The target is a sensor histidine kinase from Streptococcus, possibly a single domain of it.

Target sequence: MQLAQKDANMRALQAQINPHFLYNTLEFFRMYAVSKQMDELGDMIYEFSSLLRSSVTQAKMTTVAEELSFCEKHSYICQIRYPRSIAYAYQMDPGCERVEIPRFVIQPLVENYFVHGVDLKRKDNALSVKALKHGQDMEILIRDNGKGMNAETLEAYKHLLASRELSQENRSQSIGLRNVHERLLLYFGDRYQIELDSKEGEGVTYSILFEGVFPRGDEHDA

Starting minibinder sequence: MSDLDDSKNISLMAVDEDGKPSKYSGRVNLNTKFGKLLAAYLRSKDTISQEELAELYKEAEKD

Computed backbone of the complex, before any changes:
Amino acid sequence: MQLAQKDANMRALQAQINPHFLYNTLEFFRMYAVSKQMDELGDMIYEFSSLLRSSVTQAKMTTVAEELSFCEKHSYICQIRYPRSIAYAYQMDPGCERVEIPRFVIQPLVENYFVHGVDLKRKDNALSVKALKHGQDMEILIRDNGKGMNAETLEAYKHLLASRELSQENRSQSIGLRNVHERLLLYFGDRYQIELDSKEGEGVTYSILFEGVFPRGDEHDA
Amino acid sequence: MSDLDDSKNISLMAVDEDGKPSKYSGRVNLNTKFGKLLAAYLRSKDTISQEELAELYKEAEKD
Repeated sequence: MQLAQKDANMRALQAQINPHFLYNTLEFFRMYAVSKQMDELGDMIYEFSSLLRSSVTQAKMTTVAEELSFCEKHSYICQIRYPRSIAYAYQMDPGCERVEIPRFVIQPLVENYFVHGVDLKRKDNALSVKALKHGQDMEILIRDNGKGMNAETLEAYKHLLASRELSQENRSQSIGLRNVHERLLLYFGDRYQIELDSKEGEGVTYSILFEGVFPRGDEHDA
Repeated sequence: MSDLDDSKNISLMAVDEDGKPSKYSGRVNLNTKFGKLLAAYLRSKDTISQEELAELYKEAEKD
């Protein structure tokens, strides 16, 4: 019942956006840009359209492959808005592609890097997002070499992540991280663990462990 | 099924200060020397910077 009510609310929100009109309009813009030999602008419109398609779907769950693909498209848009020397890589171990996670639990962590972590004066800016298989478990590792966090900020975020109870109060600081944490707790409970580490000037690392998402000794053919 | 596993799922983007993507950005072809060097590097390291990517790419061209 609670999940069905959440689904109905999501569909109502998405119904306020006419996806056919939106996508057709963006495709016209893309073709127009290409017709004017503005291929880079065409590519930007294409990636933005793909991002929007993923954002307006009704599904509450997604695959790791789809979430990381969404993050890739989002990263592309972010780097256009913040032009600088940067490199980023997305990587998945075989088998992780079809693991289901809630939508938009990785994207806010990646967005934080582009918005807050990238240093405009450095030429070595780097981000890595990995989905790694560890026996029956999956780890999603998100690491950057950006500005990092001072000790006070790190401790506040660690305290937030140590809470295993869902909060009703909306707090302005760490809203994105709190949302990710609470949704992962809701869907995985005790099978979800998260570690955060950081030091000023040395970037941020998130390690998210999803326990028991792969079959034990009978994961072959069946 | 092993055929699908030969193609590691690595997507790479590296841009300069003007926002211009490098020639090695995109889906990484693991059958190239560069692709193999990158996969090995990322197995042992958490991130790779544009400068490190340029060094790997230069190393791959030393055939």

All structures and effects on binding described here come from computation, and none has been measured in an experiment.

The first trial makes the replacement L30K at a binder loop position where leucine has no lasting contact with the target. It is expected to help greatly, and the variant becomes the incumbent. Lys30 forms a hydrogen bond to the backbone of target Met92, and the binder shifts, with its Asn9 giving up backbone pairing with that same residue. Lysine's long, amine-tipped side chain probably reaches a polar partner that leucine cannot use, although the shift may also contribute.

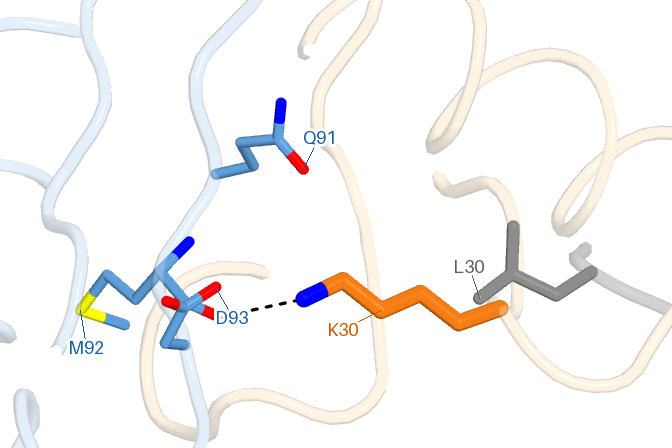
L30K beside target Gln91, Met92 and Asp93, with the old side chain gray, the new one orange and target residues blue. Throughout, dashed lines are the polar contacts of just the one model drawn; only those that persist from model to model count as bonds in the text.

Next, S7R replaces a binder loop serine that rests against target Met92. This is expected to hurt, so the incumbent stays. Arg7 forms a salt bridge with target Glu97, but leaves Met92 as the binder moves again. The new charge pair may not compensate for fitting a long side chain where a small one sat.

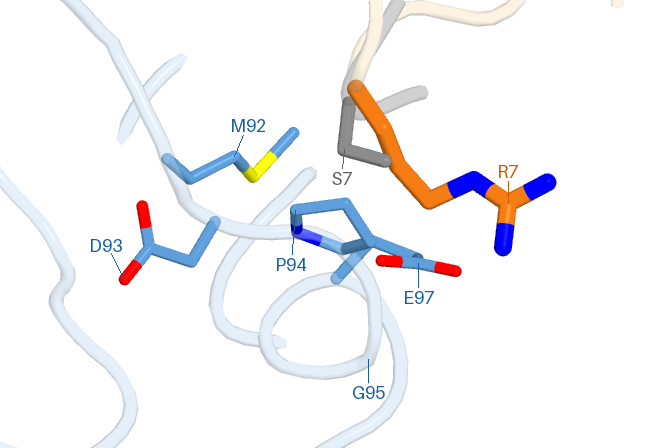
S7R with target Met92, Pro94 and Glu97.

S11D alters the binder's first strand, where Ser11 hydrogen-bonds to target Glu72 and pairs through its backbone with target Tyr90. The replacement is expected to hurt badly. The variant cannot be placed reliably on the target, so its contacts are unknown. A likely cause is that a hydrogen-bond donor next to Glu72 has become a negative charge that repels it.

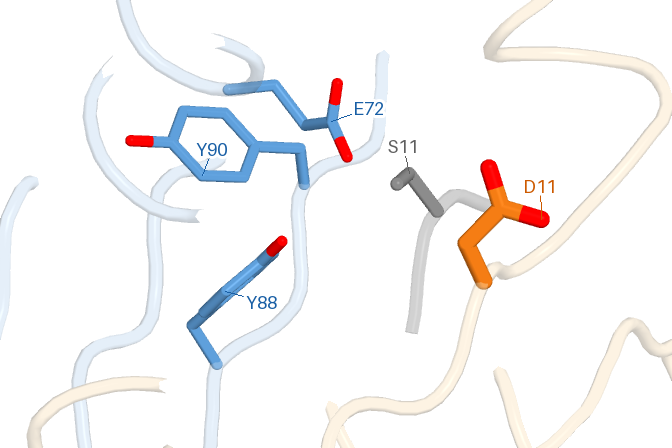
S11D laid onto the earlier design's pose, with target Glu72, Tyr88 and Tyr90.

In the binder's first helix, Leu42 lies against target Ala89 and Gln91, and its backbone accepts a hydrogen bond from target Lys130. Enlarging it with L42W is expected to hurt. Trp42 keeps the contacts with Ala89 and Gln91, hydrogen-bonds to target Ser128 and leans on Lys130, but the backbone bond is gone. That bond may be worth more than the extra surface the ring covers.

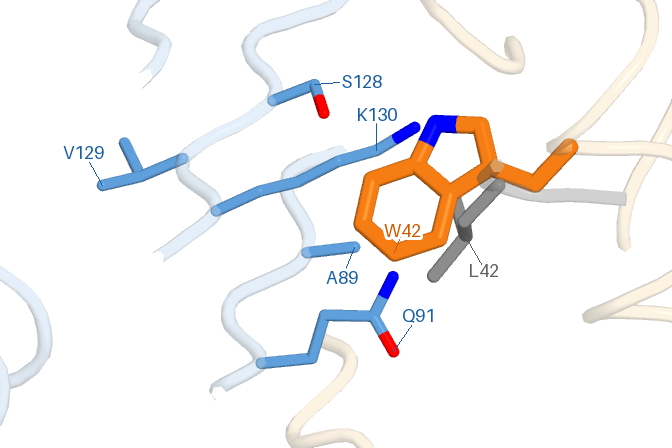
L42W with target Ala89, Gln91, Ser128 and Lys130.

K30F puts an aromatic ring in place of the binder lysine that bonds to the backbone of target Met92. It is expected to hurt substantially. Phe30, like the original leucine, finds no steady partner on the target. The failure of both hydrophobic residues to engage suggests that this position needs a side chain able to donate a hydrogen bond.

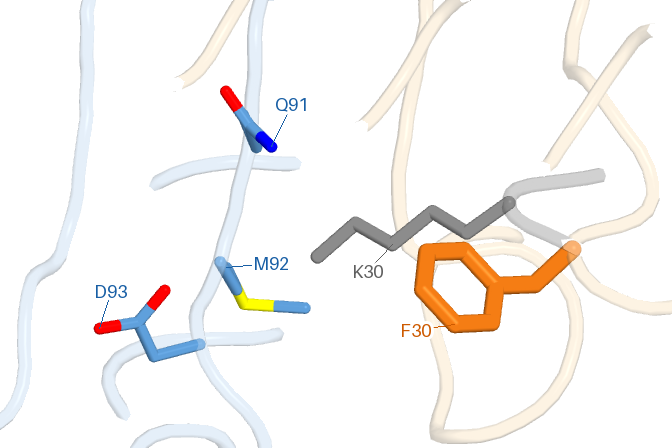
K30F with target Gln91, Met92 and Asp93.

Binder Gly19, in the loop after the first strand, only grazes target Arg84. G19A adds a methyl group here and is expected to hurt severely, leaving no dependable model of the complex. So faint a contact does not explain the result. The loop may rely on a backbone conformation that glycine adopts more easily than other residues.

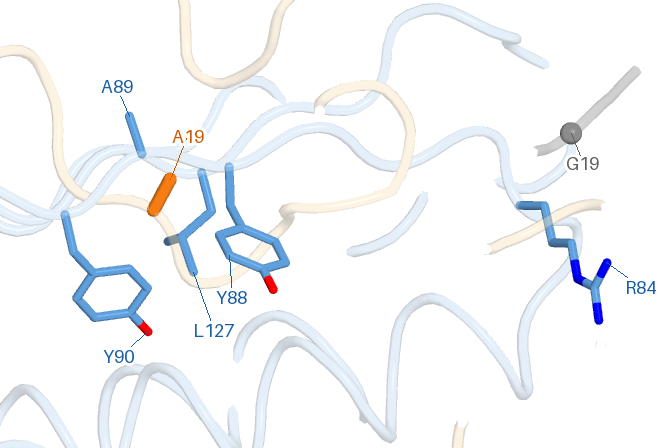
G19A laid onto the earlier design's pose, with target residues including Arg84 and Tyr88.

L4F changes a leucine near the binder's amino terminus that makes only glancing contact with target Ala65. The replacement is expected to help, and it joins L30K in the incumbent. Phe4 settles against target Leu68, Glu72, Tyr90, Gln91 and Met92, while its backbone hydrogen-bonds to target Ser69. The broad ring appears to fill a largely hydrophobic patch between a helix and a strand of the target, which leucine left unused.

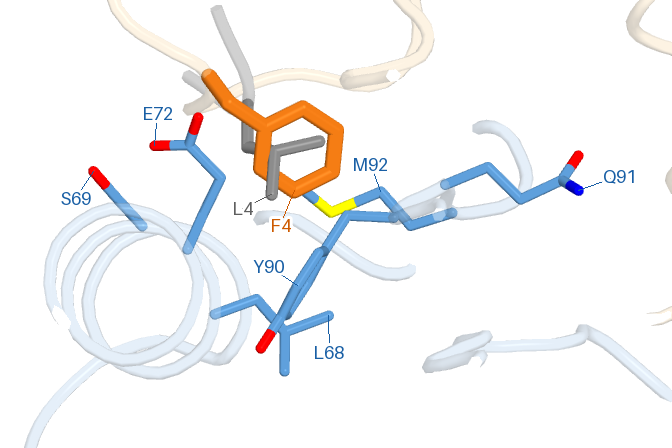
L4F with target Leu68, Ser69, Glu72, Tyr90, Gln91 and Met92.

In the binder's first strand, Asn9 now just brushes target Tyr90. The N9E trial is expected to hurt. Glu9 remains peripheral, close to target Tyr90 and Gln91, while binder Phe4 loses its bond to Ser69 and its contact with Glu72. The cost may be indirect, since the new charge gains no partner and the nearby segment is disturbed.

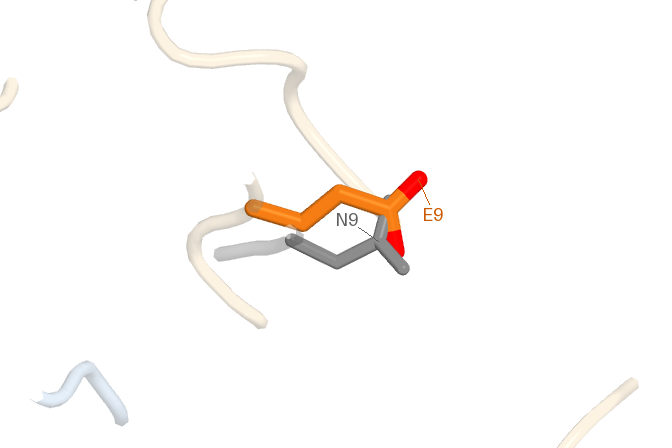
N9E, with no target residue near enough to be drawn.

S7I returns to binder Ser7, which in the incumbent sits against target Met92 and Pro94. This replacement is expected to hurt considerably. Ile7 holds no stable contact and the binder shifts, separating its Asp3 from target Lys73 and its Phe4 from target Leu68 and Ser69. Together with the arginine result, this suggests that a larger side chain fits poorly here, whether charged or hydrophobic.

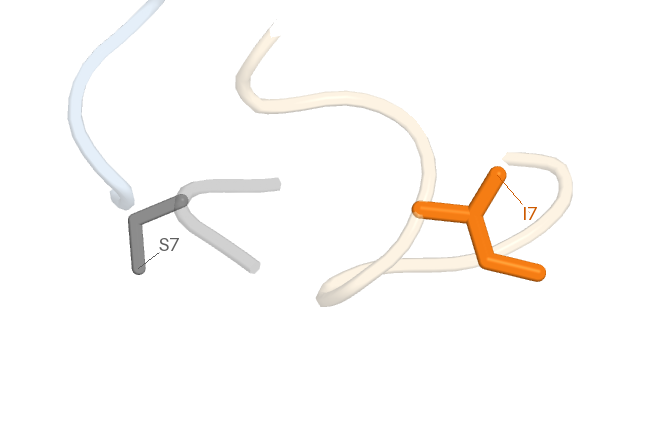
S7I with the old binder laid onto the new pose and no target residue near enough to be drawn.

Binder Asp16, just beyond the first strand, uses its backbone to hydrogen-bond to target Arg84. Lengthening its side chain with D16E is expected to hurt. Glu16 is left only loosely near Arg84, and binder Phe4 and Ser11 both lose close contact with target Glu72. Because the charge is unchanged, the shorter aspartate probably matters for the shape of the loop.

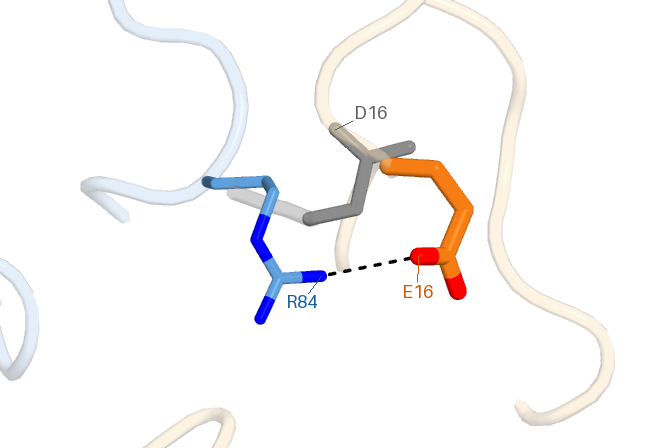
D16E and target Arg84, with the old binder laid onto the new pose.

D3E makes the same extension at binder Asp3, a loop residue that forms a salt bridge with target Lys73. It is expected to make little difference, and the incumbent is retained. Glu3 preserves the bridge and adds a hydrogen bond to target Tyr46. Either acid seems able to supply the charge, and the extra bond brings no evident benefit.

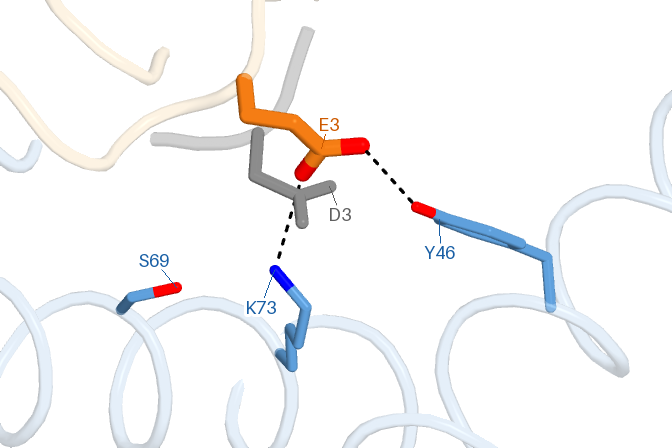
D3E with target Tyr46, Ser69 and Lys73.

At the end of the binder's first strand, Val15 nestles against target Ser85 and Ala87. V15E is expected to hurt a great deal. Glu15 lies instead against target Pro83 and Arg84 and hydrogen-bonds to the Arg84 backbone, while binder Gly19 loses its backbone pairing with Ser85. Valine is compact and favors strand geometry, so a long, charged substitute plausibly unsettles both the strand and the following loop.

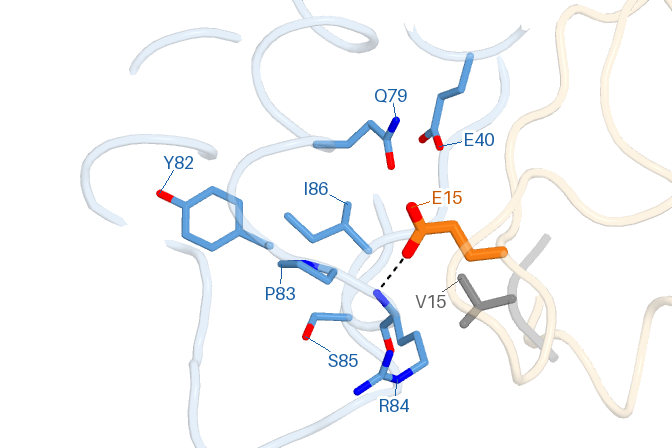
V15E with target Gln79, Pro83, Arg84, Ser85 and Ile86.

K20Q removes the charge from a binder loop lysine that makes marginal contact with target Ser85. The expected effect is neutral, and the replacement is not kept. Gln20 merely skims target Pro83 and Ser85, and binder Asp16 loses its backbone bond to Arg84 without apparent cost. Position 20 seems to contribute little directly, and that bond alone is unlikely to explain the D16E result.

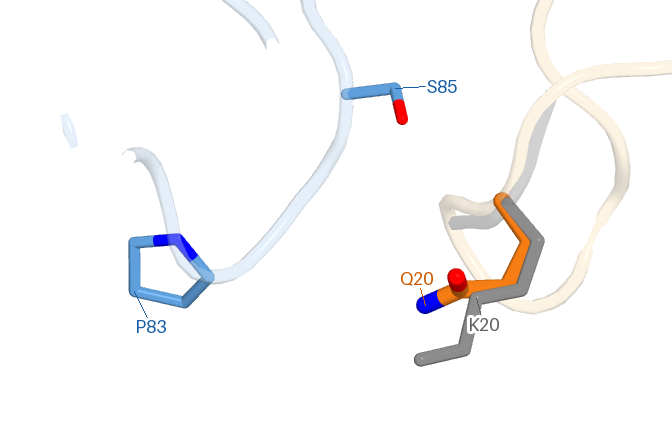
K20Q with target Pro83 and Ser85.

In the same loop, binder Glu17 has only a faint contact with target Arg84. Shortening it with E17D is expected neither to help nor to hurt, so the incumbent stands. Asp17 stays just as loosely associated with Arg84, suggesting that the exact reach of this acid is unimportant.

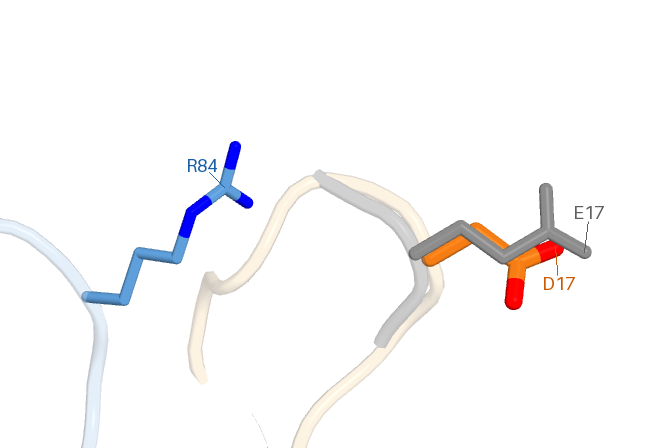
E17D with target Arg84.

T47I concerns the loop after the binder's first helix, where Thr47 rests on target Ala126. The replacement is expected to help and is carried into the incumbent. Ile47 keeps that contact and extends across target Arg143, Asp144 and Asn145. Elsewhere, binder Ser7 gains a backbone bond to target Glu97, while binder Phe4 loses its bond to Ser69. Isoleucine retains threonine's branched shape with more nonpolar surface, which probably fits better against the alanine and the carbon portions of the polar residues nearby.

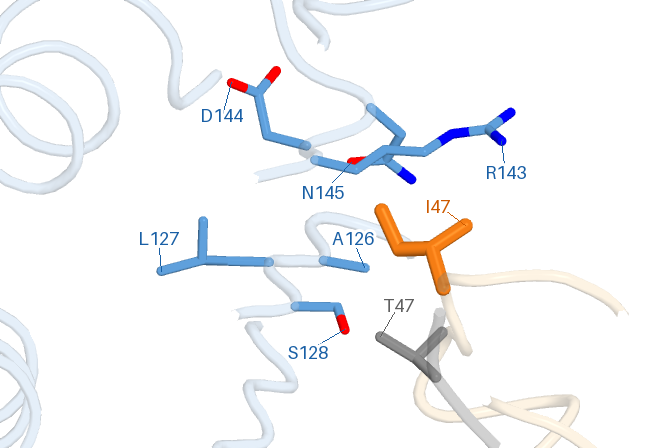
T47I with target Ala126, Arg143, Asp144 and Asn145.

E17L puts a hydrophobic side chain at binder Glu17, which now lies at the fringe of target Pro83, Arg84 and Ser85. It is expected to hurt sharply, and no binding arrangement can be modelled with confidence. The weak contacts offer little explanation. Since aspartate is tolerated, the loop may need an acidic, or at least polar, residue here to hold its shape or to complement Arg84.

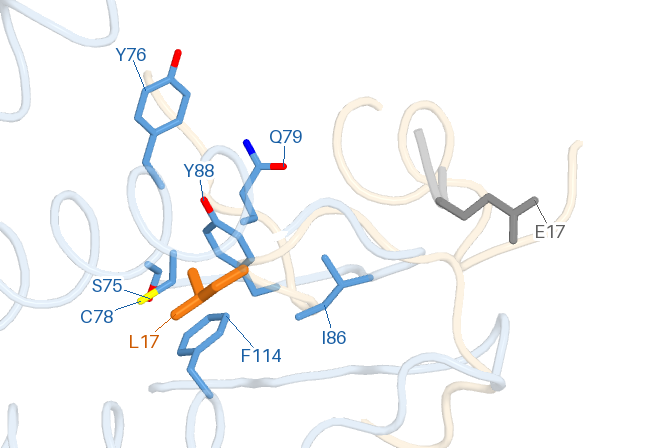
E17L laid onto the earlier design's pose, with target residues including Tyr76, Gln79, Ile86 and Tyr88.

S7G removes the side chain of binder Ser7, which now contacts target Pro94 and hydrogen-bonds to target Glu97 through both its hydroxyl and its backbone. This is expected to hurt. Gly7 keeps only a tenuous association with target Met92, Pro94 and Glu97. With arginine and isoleucine also unfavorable, serine appears to offer the useful combination of small size and a hydrogen-bonding group.

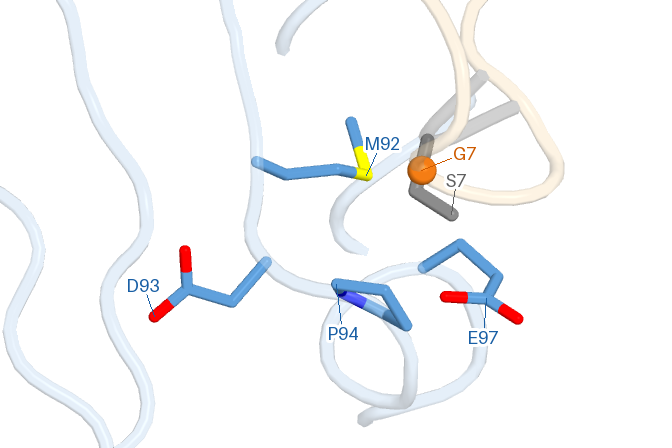
S7G with target Met92, Pro94 and Glu97.

The best design overall carries L4F+L30K+T47I and is predicted to bind far better than the starting minibinder, with a confidently modelled interface.

Final sequence: MSDFDDSKNISLMAVDEDGKPSKYSGRVNKNTKFGKLLAAYLRSKDIISQEELAELYKEAEKD

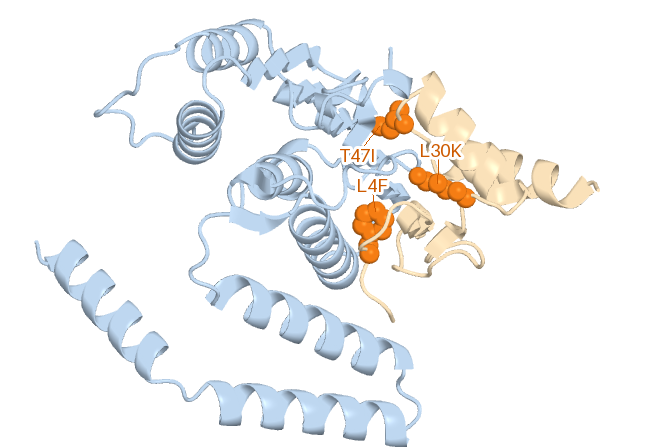
The whole final complex, with the target pale blue, the binder pale orange and side chains that differ from the start as orange spheres.

The predictions favor a binder that lays a strand along the target's own, with binder Ser11, Met13 and Val15 pairing through their backbones with target Tyr90, Tyr88 and Ile86. Along this strand they favor a small hydrogen-bond donor at position 11 facing target Glu72, and nonpolar side chains at 13, against Tyr76 and Tyr88, and at 15, against Gln79 and Ile86.

Near the strand's start, the preferred binder residues are an aromatic at 4 for the target's Leu68, Tyr90 and Met92 patch, a lysine at 30 for the Met92 backbone, a serine at 7 for Glu97, and either acid at 3 for Lys73. On the adjoining target strands, a branched hydrophobic residue at binder position 47 covers Ala126 and its neighbors, while the binder's Leu42 backbone engages Lys130. Binder Asp46, Arg27 and Arg43 form modelled salt bridges with target Lys130 and Arg143, Glu72, and Asp93, respectively, though no trial tests them.

The predictions disfavor acids at binder positions 9, 11 and 15, larger side chains or glycine at 7, hydrophobic residues at 17 and 30, and tryptophan at 42. They also favor keeping binder Asp16 and Gly19, whose loop touches the target only lightly yet proves sensitive to small changes.